# Nanobody replacements against a DUF1257 domain-containing protein

A phenylalanine projecting from a helix is the landmark of this site on the target, a DUF1257 domain-containing protein. All structures and binding outcomes here are computed predictions, with no experiment behind them.

Target: MTEPKFDLPPKAPPEVVAERDALADEVCRELARTGLPVHRGDLDDSAEKRPGARVHVTPFVDGGVYVNWTTNAELRDTALDLFAQGIDYADPPPVLRHYNSVLQHMRAALSEILASAGFEVTEPDRHGHGSMIQVKGFRP

Starting nanobody: QVQLVESGGGLVQPGRSLRLSCAASGYIYILFTRAWYRQAPGKQRELVASIGLLGNTYYADSVKGRFTISRDNGKNTVYLQMNSLKPEDTAVYYCNVEEYAYWGQGTQVTVSS

Predicted structure:
Amino acid sequence: MTEPKFDLPPKAPPEVVAERDALADEVCRELARTGLPVHRGDLDDSAEKRPGARVHVTPFVDGGVYVNWTTNAELRDTALDLFAQGIDYADPPPVLRHYNSVLQHMRAALSEILASAGFEVTEPDRHGHGSMIQVKGFRP
Amino acid sequence: QVQLVESGGGLVQPGRSLRLSCAASGYIYILFTRAWYRQAPGKQRELVASIGLLGNTYYADSVKGRFTISRDNGKNTVYLQMNSLKPEDTAVYYCNVEEYAYWGQGTQVTVSS
């Protein structure tokens, strides 16, 4: 039971994916060295339970190395339940605002920490909405 | 794996409307920023619209006032209502879940007389 319902993007060559894996390992080493909890994850990790920085590689030709912050499951699941029940966007529940605030501040912190360590980092092309960083390389 | 299913594209005359849908598998994606991108022949993919966790939206200048992004919390589905369509809107439209650099197969929108 693994057949997807739609075509996946073409895979990048194995050597490109290996380069991404090596870069992701470097990112994990640096974040761990700073004292942050960090781990490798992947796209089908719906059971990802570990809070902290999550570093994942996508294997597609337009993929890369991505980093985001993962909260404890209790906070995330509370936010999910409230969001699923419907949101008054003029007055969002405090827990949902808190959840979003954690993601945004940690994204910004991770971006600055990695940049200061010599990684080339960008944000996905989102106007302040996203929680992801893309790491494009390491400059000595 | 992330599964994104776009639908609702087609061939329409200028001035008409279409509504695109994007269903995402996996309940966790309901908490992520969702977006529509488009790619016209020979051009780079461009962000068309996005909607964040708190309902905040962004629109590219070329579609402001004509396109509306929305989401249905209970169905993990995002919509793009496209009104007053122009030939310049002709493109393959892709939906995206912000946390994953992953794109579906897209849905073709063609606006031509």

Numbering is sequential along each chain, with no antibody scheme applied. Each candidate is built from, and compared with, the baseline: the best design so far.

## 1. Y58S and N96A

In the presence of Y58S and N96A, predicted binding appears greatly diminished. CDR2's Tyr58 originally rests against target His127, while CDR3's Asn96 has no steady contact. The candidate finds no reliable pose, so either the lost ring or an internal role for Asn96 could matter.

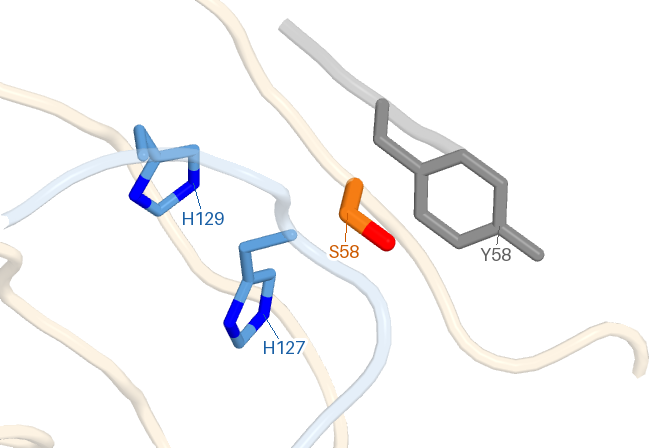
Y58S near target His127 and His129, with the old side chain gray, the new one orange and target residues blue. Dashes in these pictures mark polar contacts in a single prediction; the text follows the consensus of the predictions, so the two can differ.

## 2. L31T and L53N

When L31T and L53N are modeled, the complex is strongly destabilized. Leu31 (CDR1) and Leu53 (CDR2) both meet target Phe83 and Tyr99 in the baseline. No convincing pose survives, plausibly because these polar side chains cover that hydrophobic surface poorly.

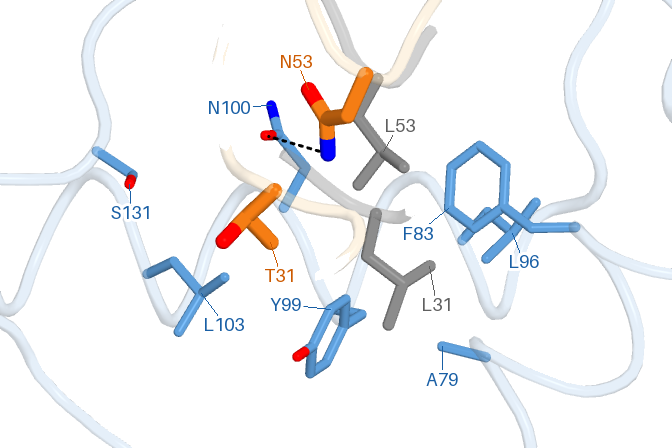
L31T and L53N near target Phe83, Leu96 and Tyr99.

## 3. L53S and Y100N

In silico, L53S with Y100N should lower affinity sharply. The pair removes Leu53 from the target's helices and CDR3's Tyr100 from target Leu43, and again the pose is uncertain. A polar residue at binder position 53 is the common thread with candidate 2.

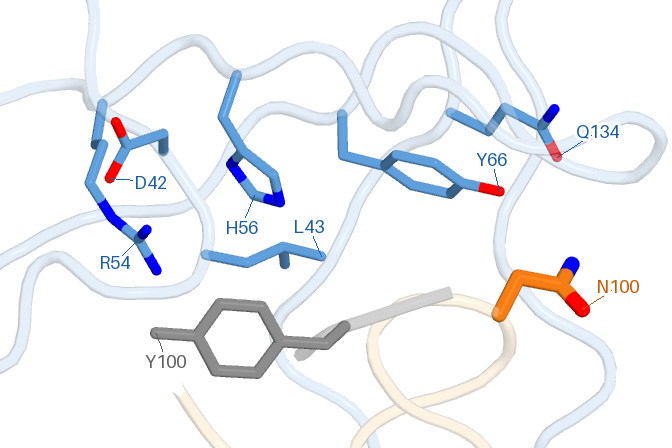
Y100N laid onto the earlier pose, near target Leu43, His56 and Tyr66.

## 4. L53V and G55V

Per the model, L53V with G55V probably lowers affinity. In CDR2, Val53 keeps target Phe83 but lacks leucine's contacts with target Leu96, Tyr99 and Asn100. Val55 meets target Tyr89, which glycine only grazes, and the pose shifts. Hydrophobicity without reach seems insufficient at position 53.

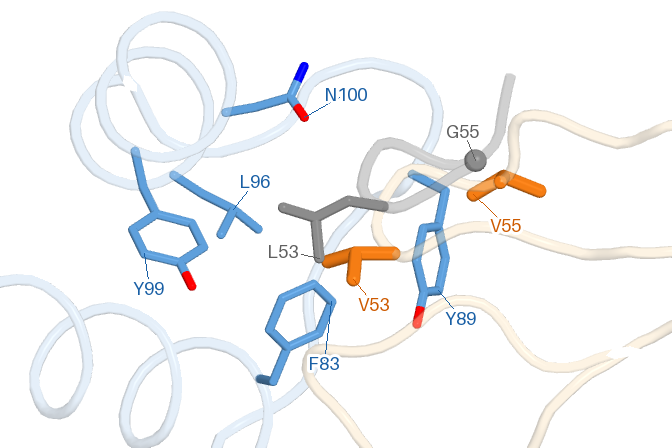
L53V and G55V near target Phe83, Tyr89 and Tyr99.

## 5. I30R and L54T

With I30R and L54T present, predicted binding appears diminished. CDR1's Arg30 retains isoleucine's contacts with target Leu80 and Phe83, but brings a charge to a greasy surface. CDR2's shorter Thr54 keeps target Pro92 and Asn100 while losing target Leu96, and the pose moves. Either replacement could be responsible.

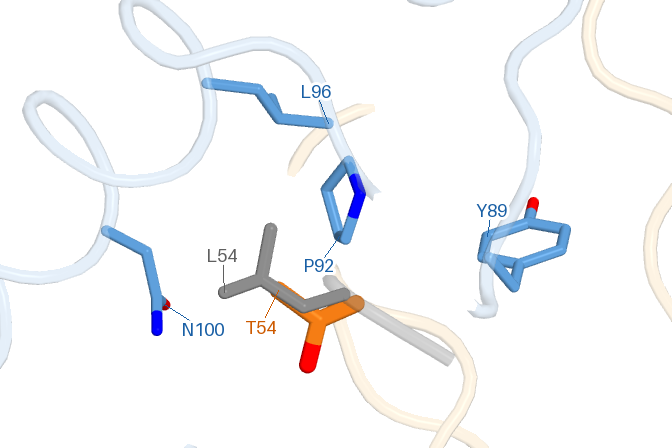
L54T near target Pro92, Leu96 and Asn100.

## 6. Y27N and E98P

Modeling Y27N with E98P destabilizes the complex. CDR1's Asn27 still touches target Leu80. In CDR3, however, Glu98 hydrogen-bonds to target Ser131 and the backbone of Ser131 and Met132, which proline's side chain cannot do. The binder shifts and loses hydrogen bonds to target His129, suggesting that Glu98 anchors this loop.

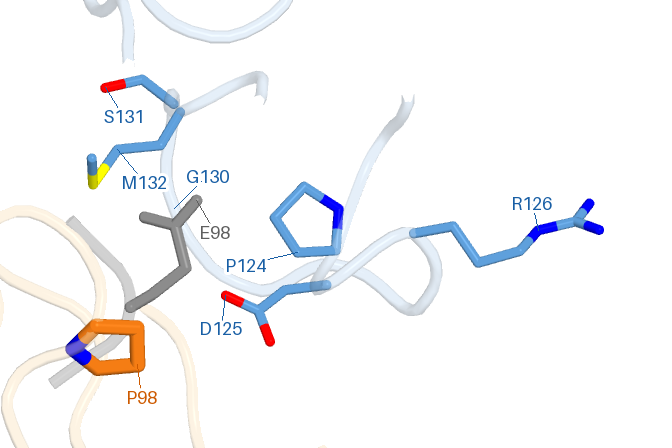
E98P near target Gly130, Ser131 and Met132.

## 7. Y58F and Y100N

In silico, Y58F with Y100N should leave affinity about the same, so the baseline stands. Phe58 preserves the contact with target His127, apparently needing no hydroxyl. Asn100 gives up target Leu43 and only brushes target Asp62 and Tyr66. That tolerance points to L53S as the likelier problem in candidate 3.

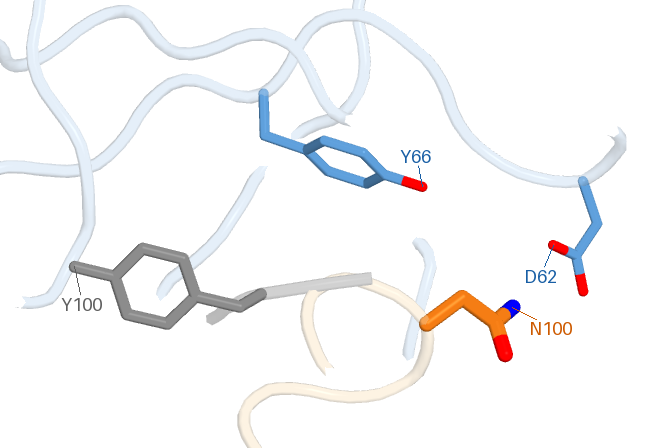
Y100N near target Asp62 and Tyr66, with the old binder laid onto the new pose.

## 8. S50E and L54V

Per the model, S50E with L54V probably lowers affinity. CDR2's Glu50 trades serine's hydrogen bond to target His129 for contact with that residue and a salt bridge to target Arg126. Val54 retains only target Pro92, losing target Leu96 and Asn100. The new charge pair apparently does not offset these losses.

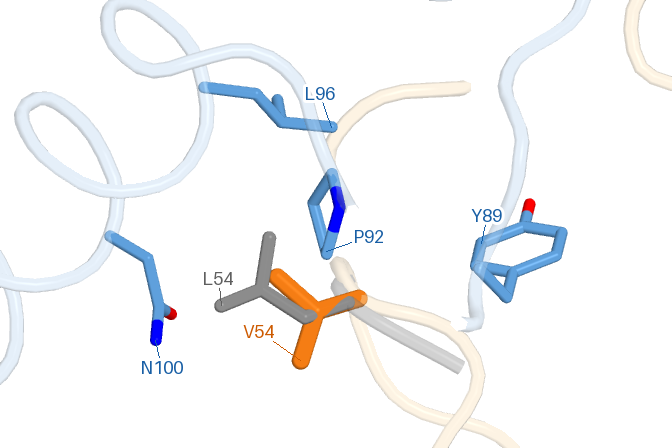
L54V near target Pro92, Leu96 and Asn100.

## 9. Y27R and E99G

In the presence of Y27R and E99G, predicted binding appears enhanced, making this the baseline. Arg27 keeps tyrosine's contact with target Leu80 and adds a salt bridge to target Asp81. CDR3's Gly99 gives up glutamate's contact with target Met132, and the pose shifts. The salt bridge is an appealing explanation, though a more flexible CDR3 could also contribute.

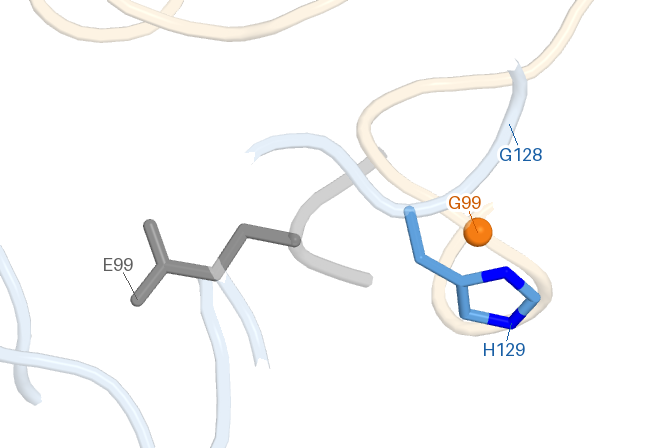
E99G near target Gly128 and His129, with the old binder laid onto the new pose.

## 10. L31Y and Y102W

When L31Y and Y102W are modeled, the complex is destabilized. Baseline Leu31 nestles among target Arg76, Ala79, Leu80, Phe83 and Tyr99, whereas Tyr31 merely skims Leu80, perhaps being too bulky to fit. CDR3's Trp102 touches target Leu43 and Asp44 but loses tyrosine's hydrogen bond to the Leu43 backbone.

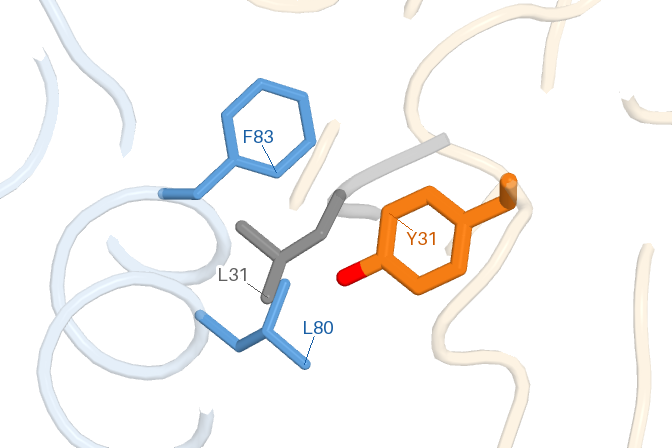
L31Y near target Leu80 and Phe83, with the old binder laid onto the new pose.

## 11. T33S and Y102Q

In silico, T33S with Y102Q should raise affinity, and both carry forward. CDR1's Thr33 only grazes target His127 and Gly130, while Ser33 settles against target His129, to which binder Ser50 regains its hydrogen bond. Gln102 leaves target Leu43 and makes little contact. The smaller serine may let the histidine loop sit closer, though neither replacement is tested alone.

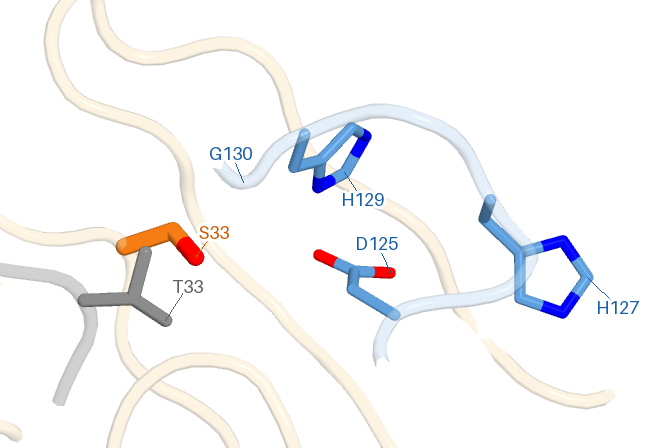
T33S near target Asp125, His127 and His129.

## 12. L53M and Y58L

Per the model, L53M with Y58L probably lowers affinity. Met53 keeps target Phe83 and Tyr99 and adds target Asn100. Leu58 keeps target His127 and adds target His129. These gains do not explain the decline.

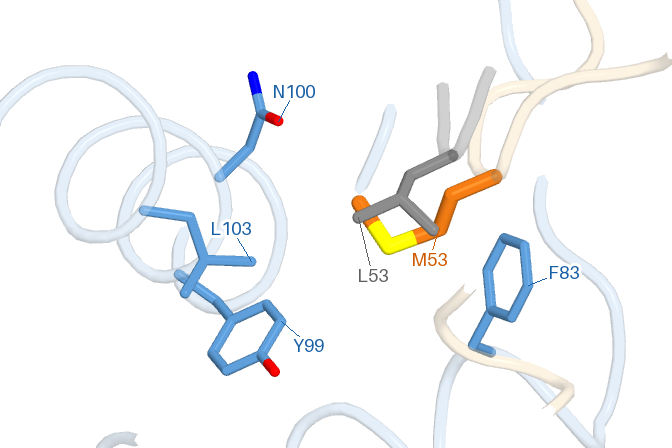
L53M near target Phe83, Tyr99 and Asn100.

## 13. L54M and Y100G

With L54M and Y100G present, predicted binding appears enhanced, and the baseline takes both. Met54 matches leucine's contacts with target Phe83, Pro92 and Asn100. Gly100 sheds tyrosine's contacts with target Leu43, His56 and Thr58, and meets target Tyr66 through a backbone hydrogen bond. Framework Gly74 also bonds to the backbone of target Ala84. Removing the ring may allow closer seating, but methionine could share the credit.

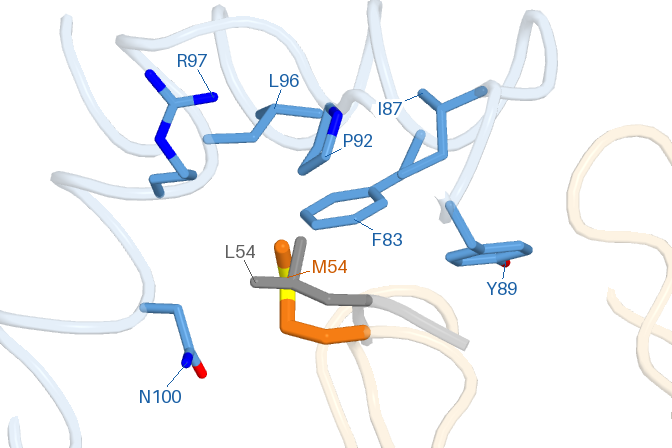
L54M near target Phe83, Pro92 and Asn100.

## 14. L53M and A101I

Modeling L53M with A101I leaves the complex essentially unaffected, and neither is kept. Met53 again adds target Asn100, while CDR3's Ile101 adds target Leu43 and His56 to alanine's contacts with target Tyr66 and Met132. The backbone hydrogen bonds from binder Gly74 and Gly100 disappear, possibly canceling those gains.

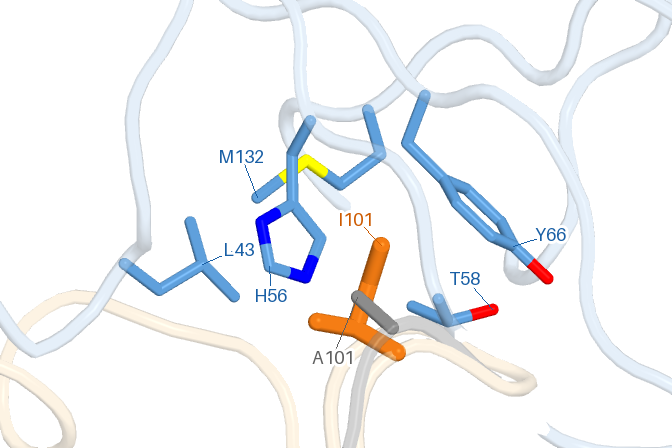
A101I near target Leu43, His56, Tyr66 and Met132.

## 15. L53M and Y58L

In silico, L53M with Y58L should make little difference to this baseline's affinity, and neither is adopted. Met53 adds target Asn100, Leu58 retains target His127, and binder Gly74 loses its hydrogen bond. The same pair fares worse in candidate 12, so its effect seems to depend on the surrounding sequence.

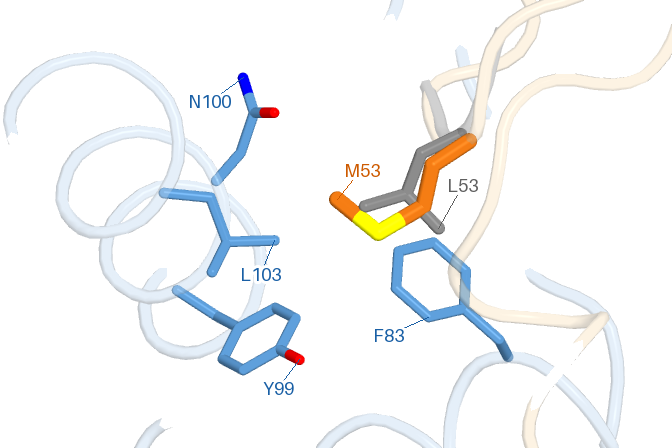
L53M beside target Phe83, Tyr99 and Asn100.

## What this target wants

The best design is candidate 13, carrying Y27R, T33S, L54M, E99G, Y100G and Y102Q. It has a confidently modeled interface and is predicted to bind far better than the starting nanobody.

Final nanobody: QVQLVESGGGLVQPGRSLRLSCAASGRIYILFSRAWYRQAPGKQRELVASIGLMGNTYYADSVKGRFTISRDNGKNTVYLQMNSLKPEDTAVYYCNVEGGAQWGQGTQVTVSS

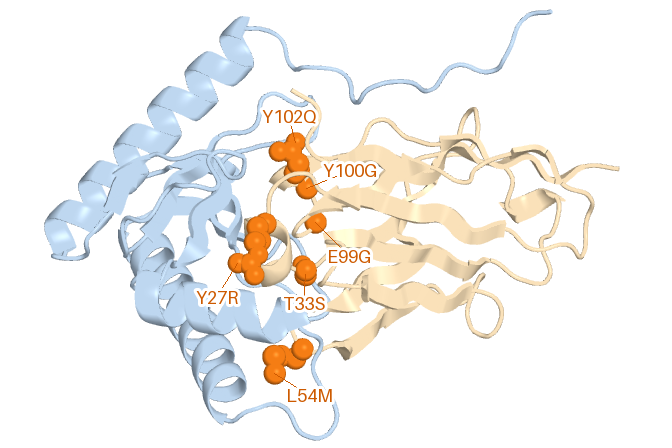
The final complex, with the target pale blue, the binder pale orange and side chains that differ from the start as orange spheres.

Because the replacements come in pairs, each preference is an inference. Around target Leu80, Phe83 and Tyr99, the predictions favor hydrophobic cover from binder Ile30, Leu31 and Leu53, with leucine or methionine at 54. Arg27 supplies a complementary charge beside target Asp81.

Along the target's histidine loop, they favor small polar groups: binder Ser33 hydrogen-bonds to target Asp125 in the final model, and binder Ser50 and Asn56 to target His129. An aromatic ring at binder position 58 is the safest partner for target His127. In CDR3, they favor keeping Glu98 bonded to target Ser131 and Met132, followed by small residues at 99 to 101, with no need for a ring at 102.

The choices to avoid, on these predictions, are short or polar side chains at binder positions 53 and 54, threonine or tyrosine at 31, serine at 58 and proline at 98.